User: The only tryptophan in this bacterial DUF1801 domain-containing protein lies at the site addressed by a 65-residue minibinder.

Target: MELTEYLANIPKSRKSRFESIRKRIKILYLKAKESMRYKMPTYEFAEGWVALANQKSYISLYTCSFAHIAEFKDKHGTIKTGRGCINFRDRDEIPLTDLDSVIQSAMEFRH

Starting binder: GEEEEEERIKKEIIEVFKKLSKEELENMSPSEKLEFVKEQGVNVDPELFEADDVFYVAIQVAENQ

Modelled complex:
């Protein structure tokens, strides 16, 4: 599935929320490589990356480790997280400006 | 205990993913990876491993290759 088709298939009810996060990524990292790595929109900046997925029940922002999301989880404890991802349910308000530090941490990470 | 069971399942998942190339791993979504692991015979405890968890095991395998 190409990126354009993926974005077009996002449900209308989620499209604005998905695009608001994608906009933060692109504003912070205009030169990041945008691709369908892992069959979801993925943004790479040198060795750092984030990925953004429309899931069945939520929108996921993926990073490579919990270290990038720990501060966000501490501040926003009611928003669900995985081992390195933030899972925004449809009822969650997305604190977009607090995502900037998550995105920066992940995109600036070097092995 | 539960920690031992989690590590045992994780090791089984690692062995499944080690058989795949980086390209093959990247050509599966997190949900597809979970279903693939189940199809390979791993008894995945859903309370310990959801699609997100399986995805991170795959990332670990890819980075160590």
């Amino acid at each position: 599935m190409e990126l354009t088709e993926y974005l077009a298939n996002i449900p209308k009810s989620r499209k604005s929320r998905f695009e608001s996060i994608r906009k933060r990524i692109k504003i912070l990292y205009l030169k990041a490589k945008e691709s369908m790595r892992y069959k979801m929109p993925t943004y790479e900046f040198a060795e750092g990356w984030v990925a953004l997925a429309n899931q069945k029940s939520y929108i996921s922002l993926y990073t490579c480790s919990f270290a990038h999301i720990a501060e966000f989880k501490d501040k926003h404890g009611t928003i669900k997280t995985g081992r390195g991802c933030i899972n925004f349910r449809d009822r969650d308000e997305i604190p977009l400006t607090d995502l900037d530090s998550v995105i920066q941490s992940a995109m600036e990470f070097r092995h | 205990g539960e920690e031992e069971e989690e590590e045992r399942i994780k090791k089984e998942i690692i062995e499944v993913f080690k058989k795949l190339s980086k390209e093959e791993l990247e050509n599966m979504s997190p949900s597809e990876k979970l279903e693939f692991v189940k199809e390979q015979g791993v008894n995945v405890d859903p309370e310990l491993f959801e699609a997100d968890d399986v995805f991170y095991v795959a990332i670990q395998v890819a980075e160590n290759q």

What surrounds that tryptophan?

Expert: The target's Trp49, Tyr62 and Cys85 sit on strands, while its loops supply Tyr38, Met40 and the positively charged Arg37, Lys39 and Arg83. The structures here are models, so every effect on binding is a prediction, not a measurement. Each mutant is built on the running best and compared with it.

User: Binder Asn27, in helix 2, grazes target Lys39. Is the N27H mutant worth pursuing for binding?

Expert: Not for binding; predicted affinity is about the same. Histidine also just brushes Lys39, so the position probably contributes little.

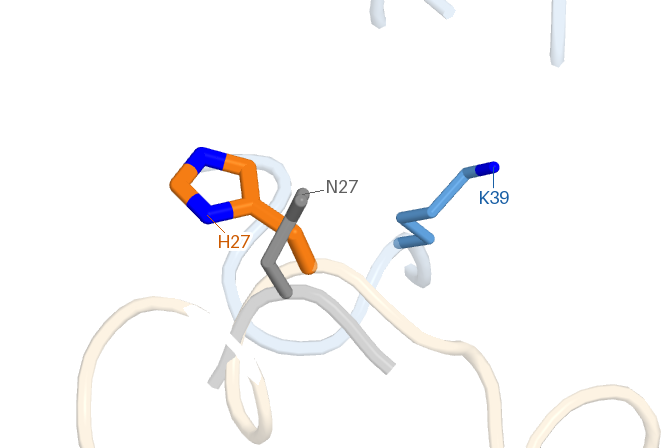
N27H beside target Lys39, with the old side chain gray, the new one orange and target residues blue. Only one of the repeated predictions is pictured each time, with dashes for its possible hydrogen bonds; some don't hold up in repeat predictions, and the text doesn't count them.

User: Binder Tyr56, in helix 4, packs against target Tyr62, Cys64, Arg83, Gly84 and Cys85, and hydrogen-bonds to the backbone of Thr63, Gly84 and Cys85. Describe the change in predicted affinity from Y56P.

Expert: Predicted affinity falls, and the binder has no reliable placement. Proline removes the ring and hydroxyl, and probably distorts the helix too.

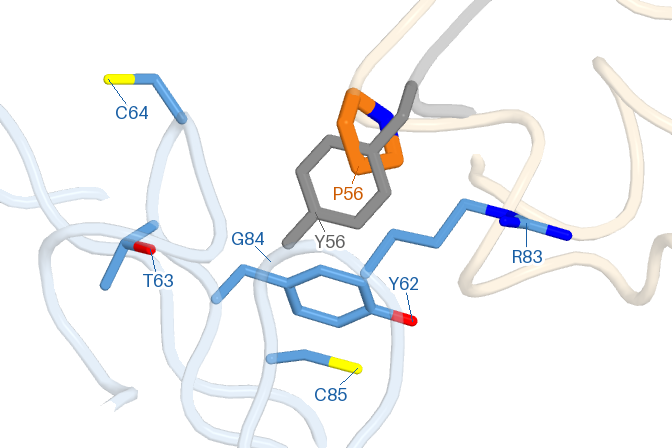
Y56P with target Tyr62, Cys64, Arg83 and Cys85.

User: Binder Glu26, in helix 2, lies against target Arg37 and Tyr38, with a salt bridge to the first and a backbone-to-backbone hydrogen bond to the second. So if I introduce E26N, does binding go down?

Expert: No, it is predicted to hold steady. Only the backbone bond survives, but binder Lys22 no longer sits near the like charge of Arg37, which may offset the loss.

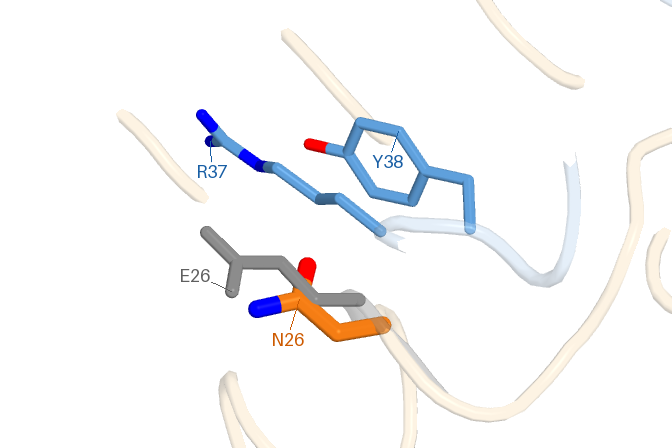
E26N with target Arg37 and Tyr38.

User: Binder Glu50, in a loop, has no lasting contact with the target. Is E50D a gain-of-affinity swap?

Expert: Yes, predicted affinity improves, making this the running best. Aspartate has no lasting contact either, so the interface doesn't explain the gain. The shorter side chain might steady the loop leading into helix 4.

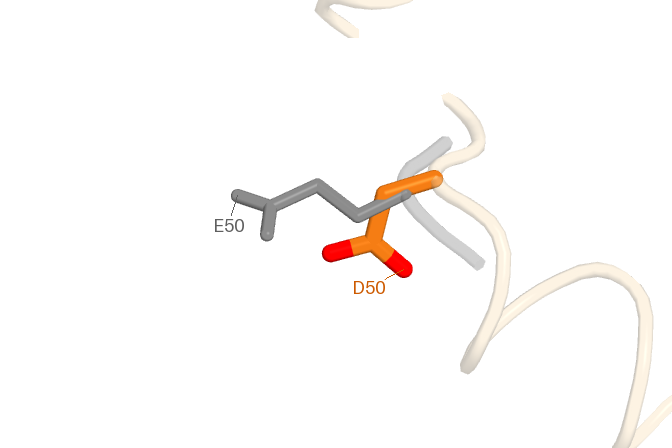
E50D, with no target residue near enough to show.

User: Binder Phe55, in helix 4, nestles among target Tyr38, Met40, Trp49 and Tyr62. Is F55A worth pursuing?

Expert: No, it is predicted to bind far worse, with no dependable docking position. A methyl group presumably leaves this largely aromatic pocket empty.

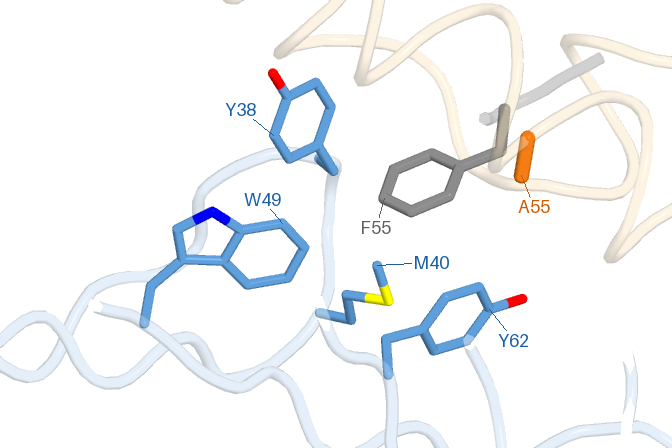
F55A with target Tyr38, Met40, Trp49 and Tyr62.

User: How does predicted affinity change with F55T, in that same pocket?

Expert: It falls sharply, and again the binding arrangement is uncertain. Threonine is small and partly polar. Together with alanine, it suggests the pocket needs a large hydrophobic side chain.

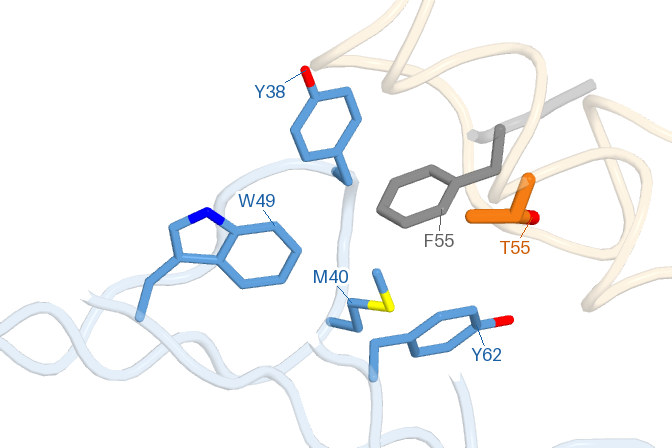
F55T with target Tyr38, Met40, Trp49 and Tyr62.

User: If I introduce N27Q, where the binder's asparagine skims target Lys39, does binding go down?

Expert: No, it holds steady in the prediction. The longer amide still hardly reaches Lys39, apparently adding nothing useful.

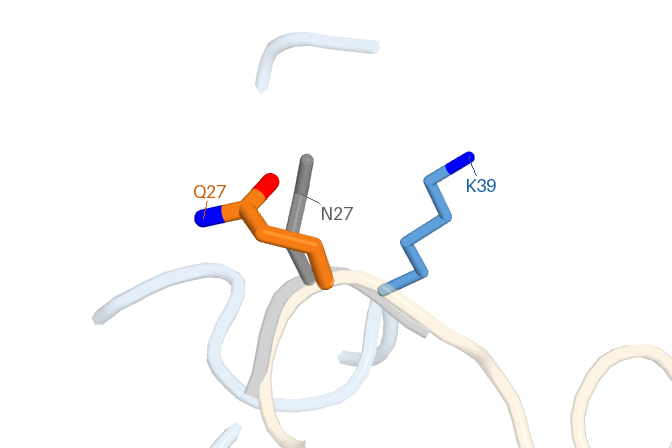
N27Q beside target Lys39.

User: Binder Glu32, in helix 3, forms a salt bridge with target Lys39 in the starting model but only brushes it in the running best. Does E32Q gain affinity?

Expert: No, predicted affinity is essentially unchanged. Glutamine keeps the faint contact, suggesting that this charge pair matters little here.

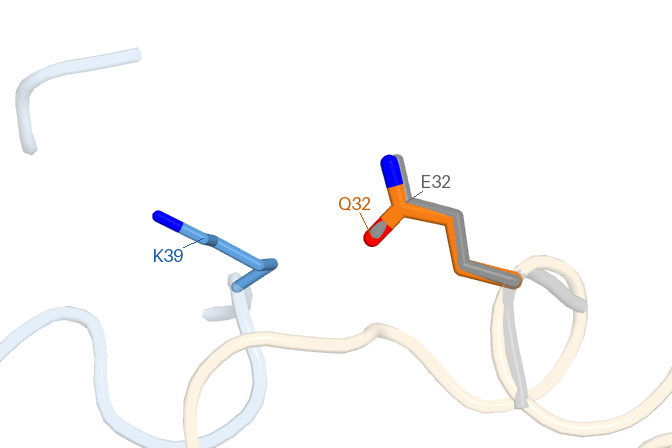
E32Q beside target Lys39.

User: Binder Lys33, also in helix 3, makes glancing contact with target Tyr38. Is K33R worth pursuing?

Expert: No, it is expected to bind worse. Arginine stays at the edge of Tyr38, while binder Tyr56 loses its packing on target Cys85. A bulkier positive group may sit poorly near a loop carrying the target's Arg37 and Lys39.

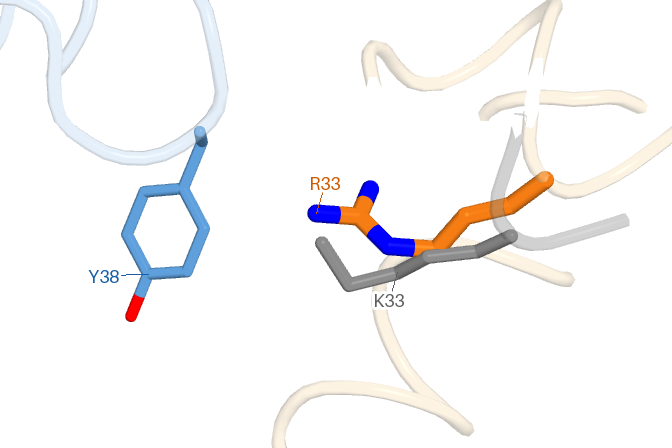
K33R beside target Tyr38.

User: Describe the predicted effect of K33L, replacing the same lysine beside target Tyr38.

Expert: Predicted affinity rises greatly, and this becomes the running best, retaining E50D. Leucine itself only grazes Tyr38, but contacts shift elsewhere. Binder Asp52 gains a hydrogen bond to target Tyr58, and binder Glu63 gains one to target Trp49. Meanwhile, binder Tyr56 loses its contacts with target Tyr62, Thr63 and Cys64. Exchanging a positive charge for a hydrophobic group may let the binder seat better against this positive loop, which fits the arginine result too.

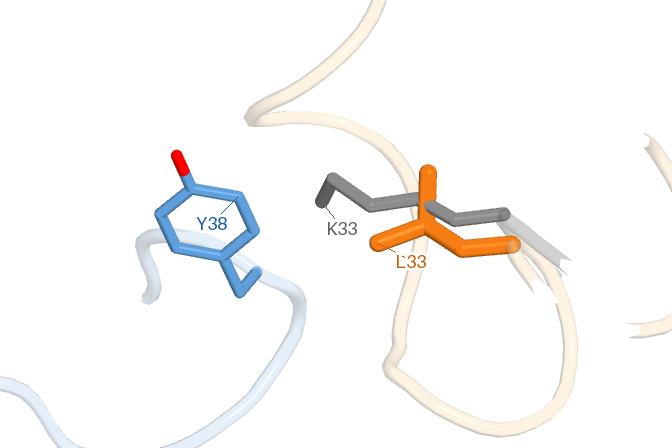
K33L beside target Tyr38.

User: So if I introduce N27W, at the binder's light contact with target Lys39, does binding go down?

Expert: Yes, it is predicted to drop steeply. Tryptophan packs against target Met36 and Arg37, but binder Phe55 loses target Met40, and binder Glu63 loses its bond to target Trp49. Since histidine and glutamine are tolerated, the larger ring probably pushes the binder out of position.

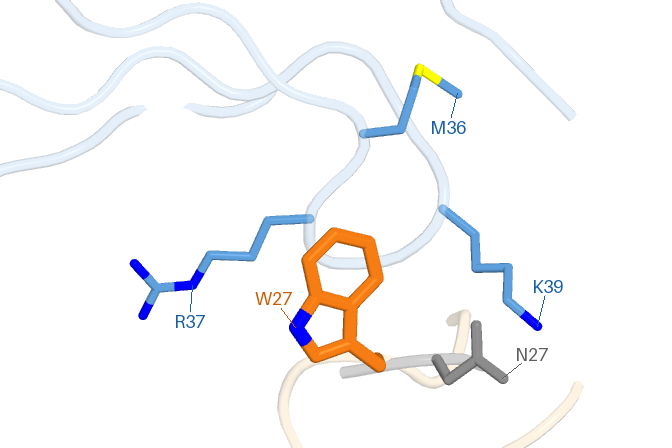
N27W with target Met36, Arg37 and Lys39.

User: Binder Asp53, in helix 4, forms a salt bridge with target Arg83. Is D53E a gain-of-affinity swap?

Expert: No, predicted affinity hardly moves. Glutamate preserves the bridge. Binder Tyr56 recovers contacts with target Tyr62, Thr63 and Gly84, while binder Asp52 loses those with target Tyr58, Cys85 and Asn87, so the changes may cancel.

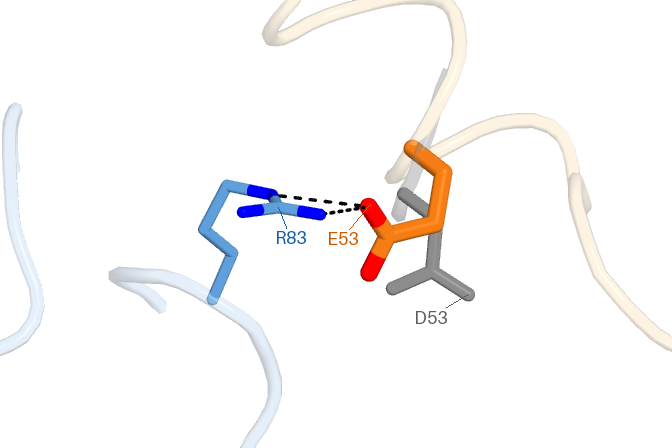
D53E beside target Arg83.

User: The binder's Phe49, in a loop, just reaches target Arg83. Is F49W worth pursuing?

Expert: Not for binding, which is predicted to stay about level. The larger ring makes equally little contact with Arg83, so its extra surface seems to go unused.

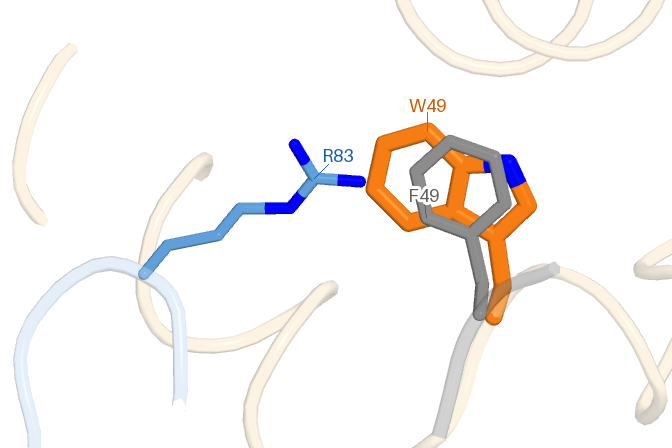
Binder swap F49W beside target Arg83.

User: What happens to predicted affinity with D53W, replacing the binder aspartate paired with target Arg83?

Expert: It falls. Tryptophan rests on Arg83, but the salt bridge disappears, as does the one from binder Glu6. Binder Asp52 also loses hydrogen bonds to target Tyr58 and Tyr62. New contacts elsewhere, including binder Ser29 against target Lys39, apparently don't compensate. With glutamate tolerated, negative charge looks like the useful feature.

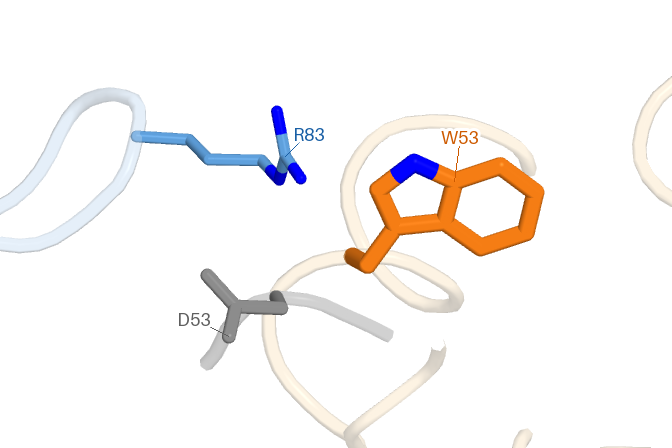
D53W beside target Arg83.

User: In the running best, binder Tyr56 packs only against target Arg83. If I introduce Y56L, does binding go down?

Expert: Yes, the predicted drop is large. Leucine touches both Arg83 and target Cys64, and binder Ser29 and Leu48 gain contacts, but binder Asp52 loses its bond to target Tyr58. A branched side chain may be a poor substitute for a flat ring against arginine.

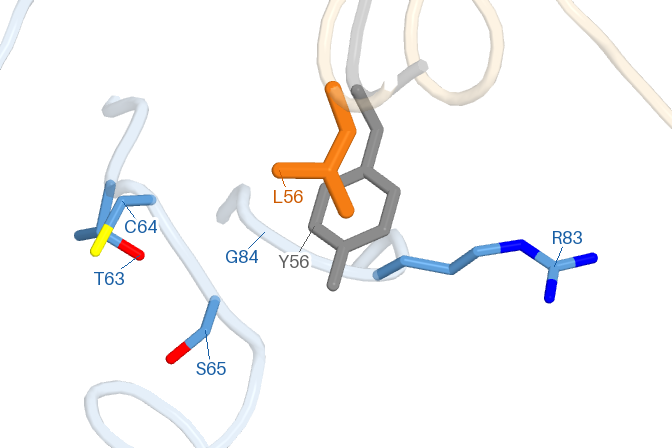
Y56L with target Cys64, Arg83 and Gly84.

User: Is Y56H, replacing the same tyrosine against target Arg83, a gain-of-affinity swap?

Expert: No, it reduces predicted affinity, though less than leucine does. Histidine packs against target Arg83 and Gly84 and hydrogen-bonds to the backbone of target Thr63. Its smaller polar ring may only partly replace tyrosine's, despite the added contacts.

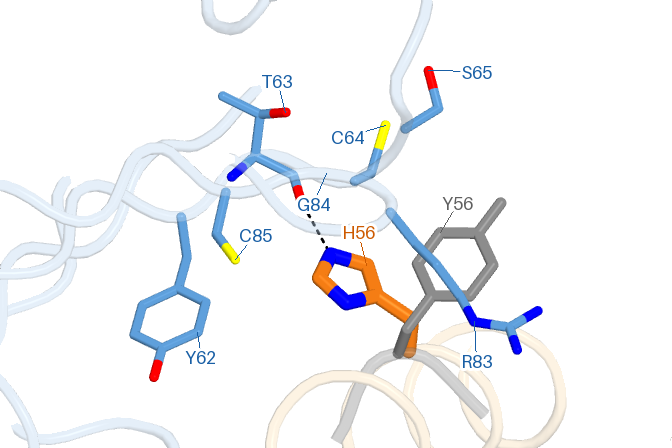
Y56H with target Thr63, Arg83 and Gly84.

User: Binder Ile59, in helix 4, now lies against target Trp49 and Cys64. Is I59T worth pursuing?

Expert: Yes, it is predicted to bind better, and it joins E50D and K33L in the running best. Threonine keeps Trp49 and trades Cys64 for target Tyr38, while the backbone of binder Leu48 gains a hydrogen bond to target Arg83. The smaller branched side chain may let the helix settle more comfortably.

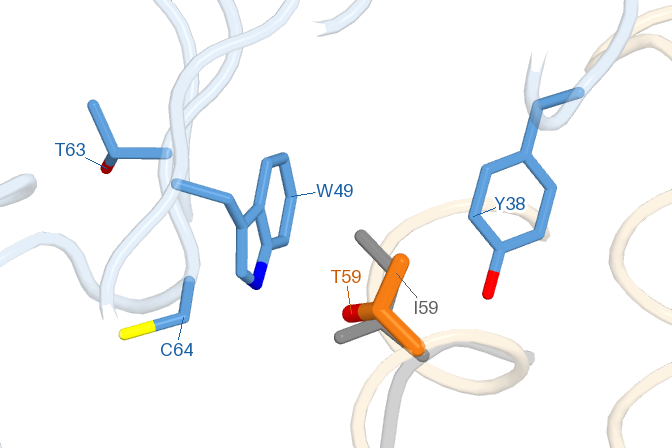
I59T with target Tyr38, Trp49 and Cys64.

User: Binder Lys10, in helix 1, makes no consistent target contact. Describe the change in predicted affinity from K10A.

Expert: Predicted affinity holds steady. Alanine makes no consistent contact either, as expected for a position outside the interface.

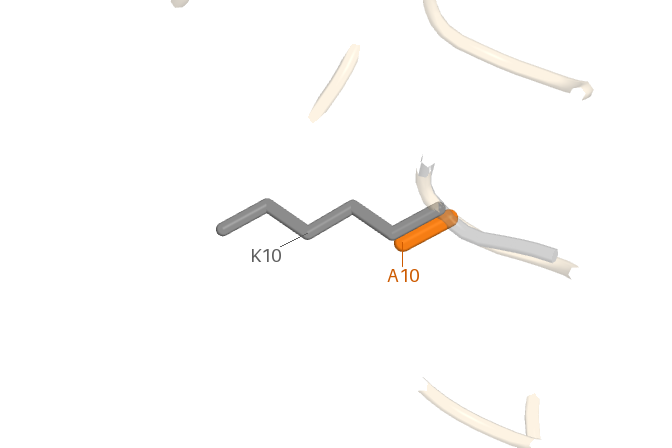
K10A, with no target residue near enough to show.

User: Which design is best overall?

Expert: The one carrying E50D, K33L and I59T. It is predicted to bind far better than the start, and its interface is modelled with confidence.

Final binder: GEEEEEERIKKEIIEVFKKLSKEELENMSPSELLEFVKEQGVNVDPELFDADDVFYVATQVAENQ

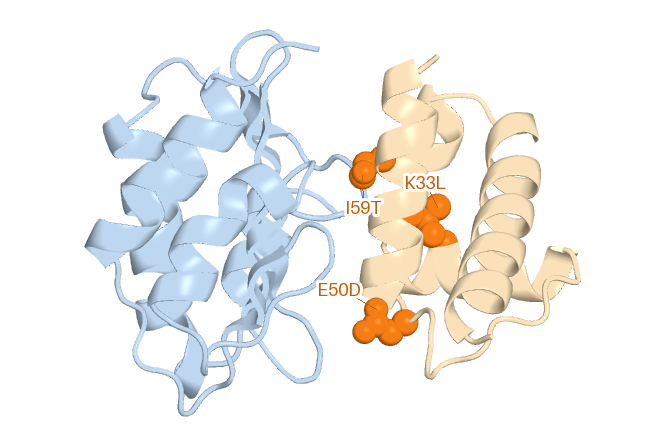
The final complex, with the target pale blue, the binder pale orange and the changed side chains as orange spheres.

User: What does this target want from a binder?

Expert: The predictions favor an interface built on binder helix 4. Phe55 supplies a large hydrophobic ring among target Tyr38, Met40, Trp49 and Tyr62. Tyr56, against target Arg83, outperforms every replacement tried. Position 53 suits either acidic side chain, pairing with that same arginine, and position 59 prefers threonine to isoleucine beside target Tyr38 and Trp49.

Outside that helix, the models favor leucine at binder position 33 and, for less clear reasons, aspartate at 50. Binder Asp52 hydrogen-bonds to target Tyr58, Tyr62 and Asn87, and binder Glu63 to target Trp49, though neither is tested by a swap. The charges of binder Glu26 and Glu32 each appear dispensable.

The predictions argue against small side chains at binder position 55, proline, leucine or histidine at 56, positive charge at 33, and tryptophan at 27 or 53, where new packing comes at the expense of existing contacts.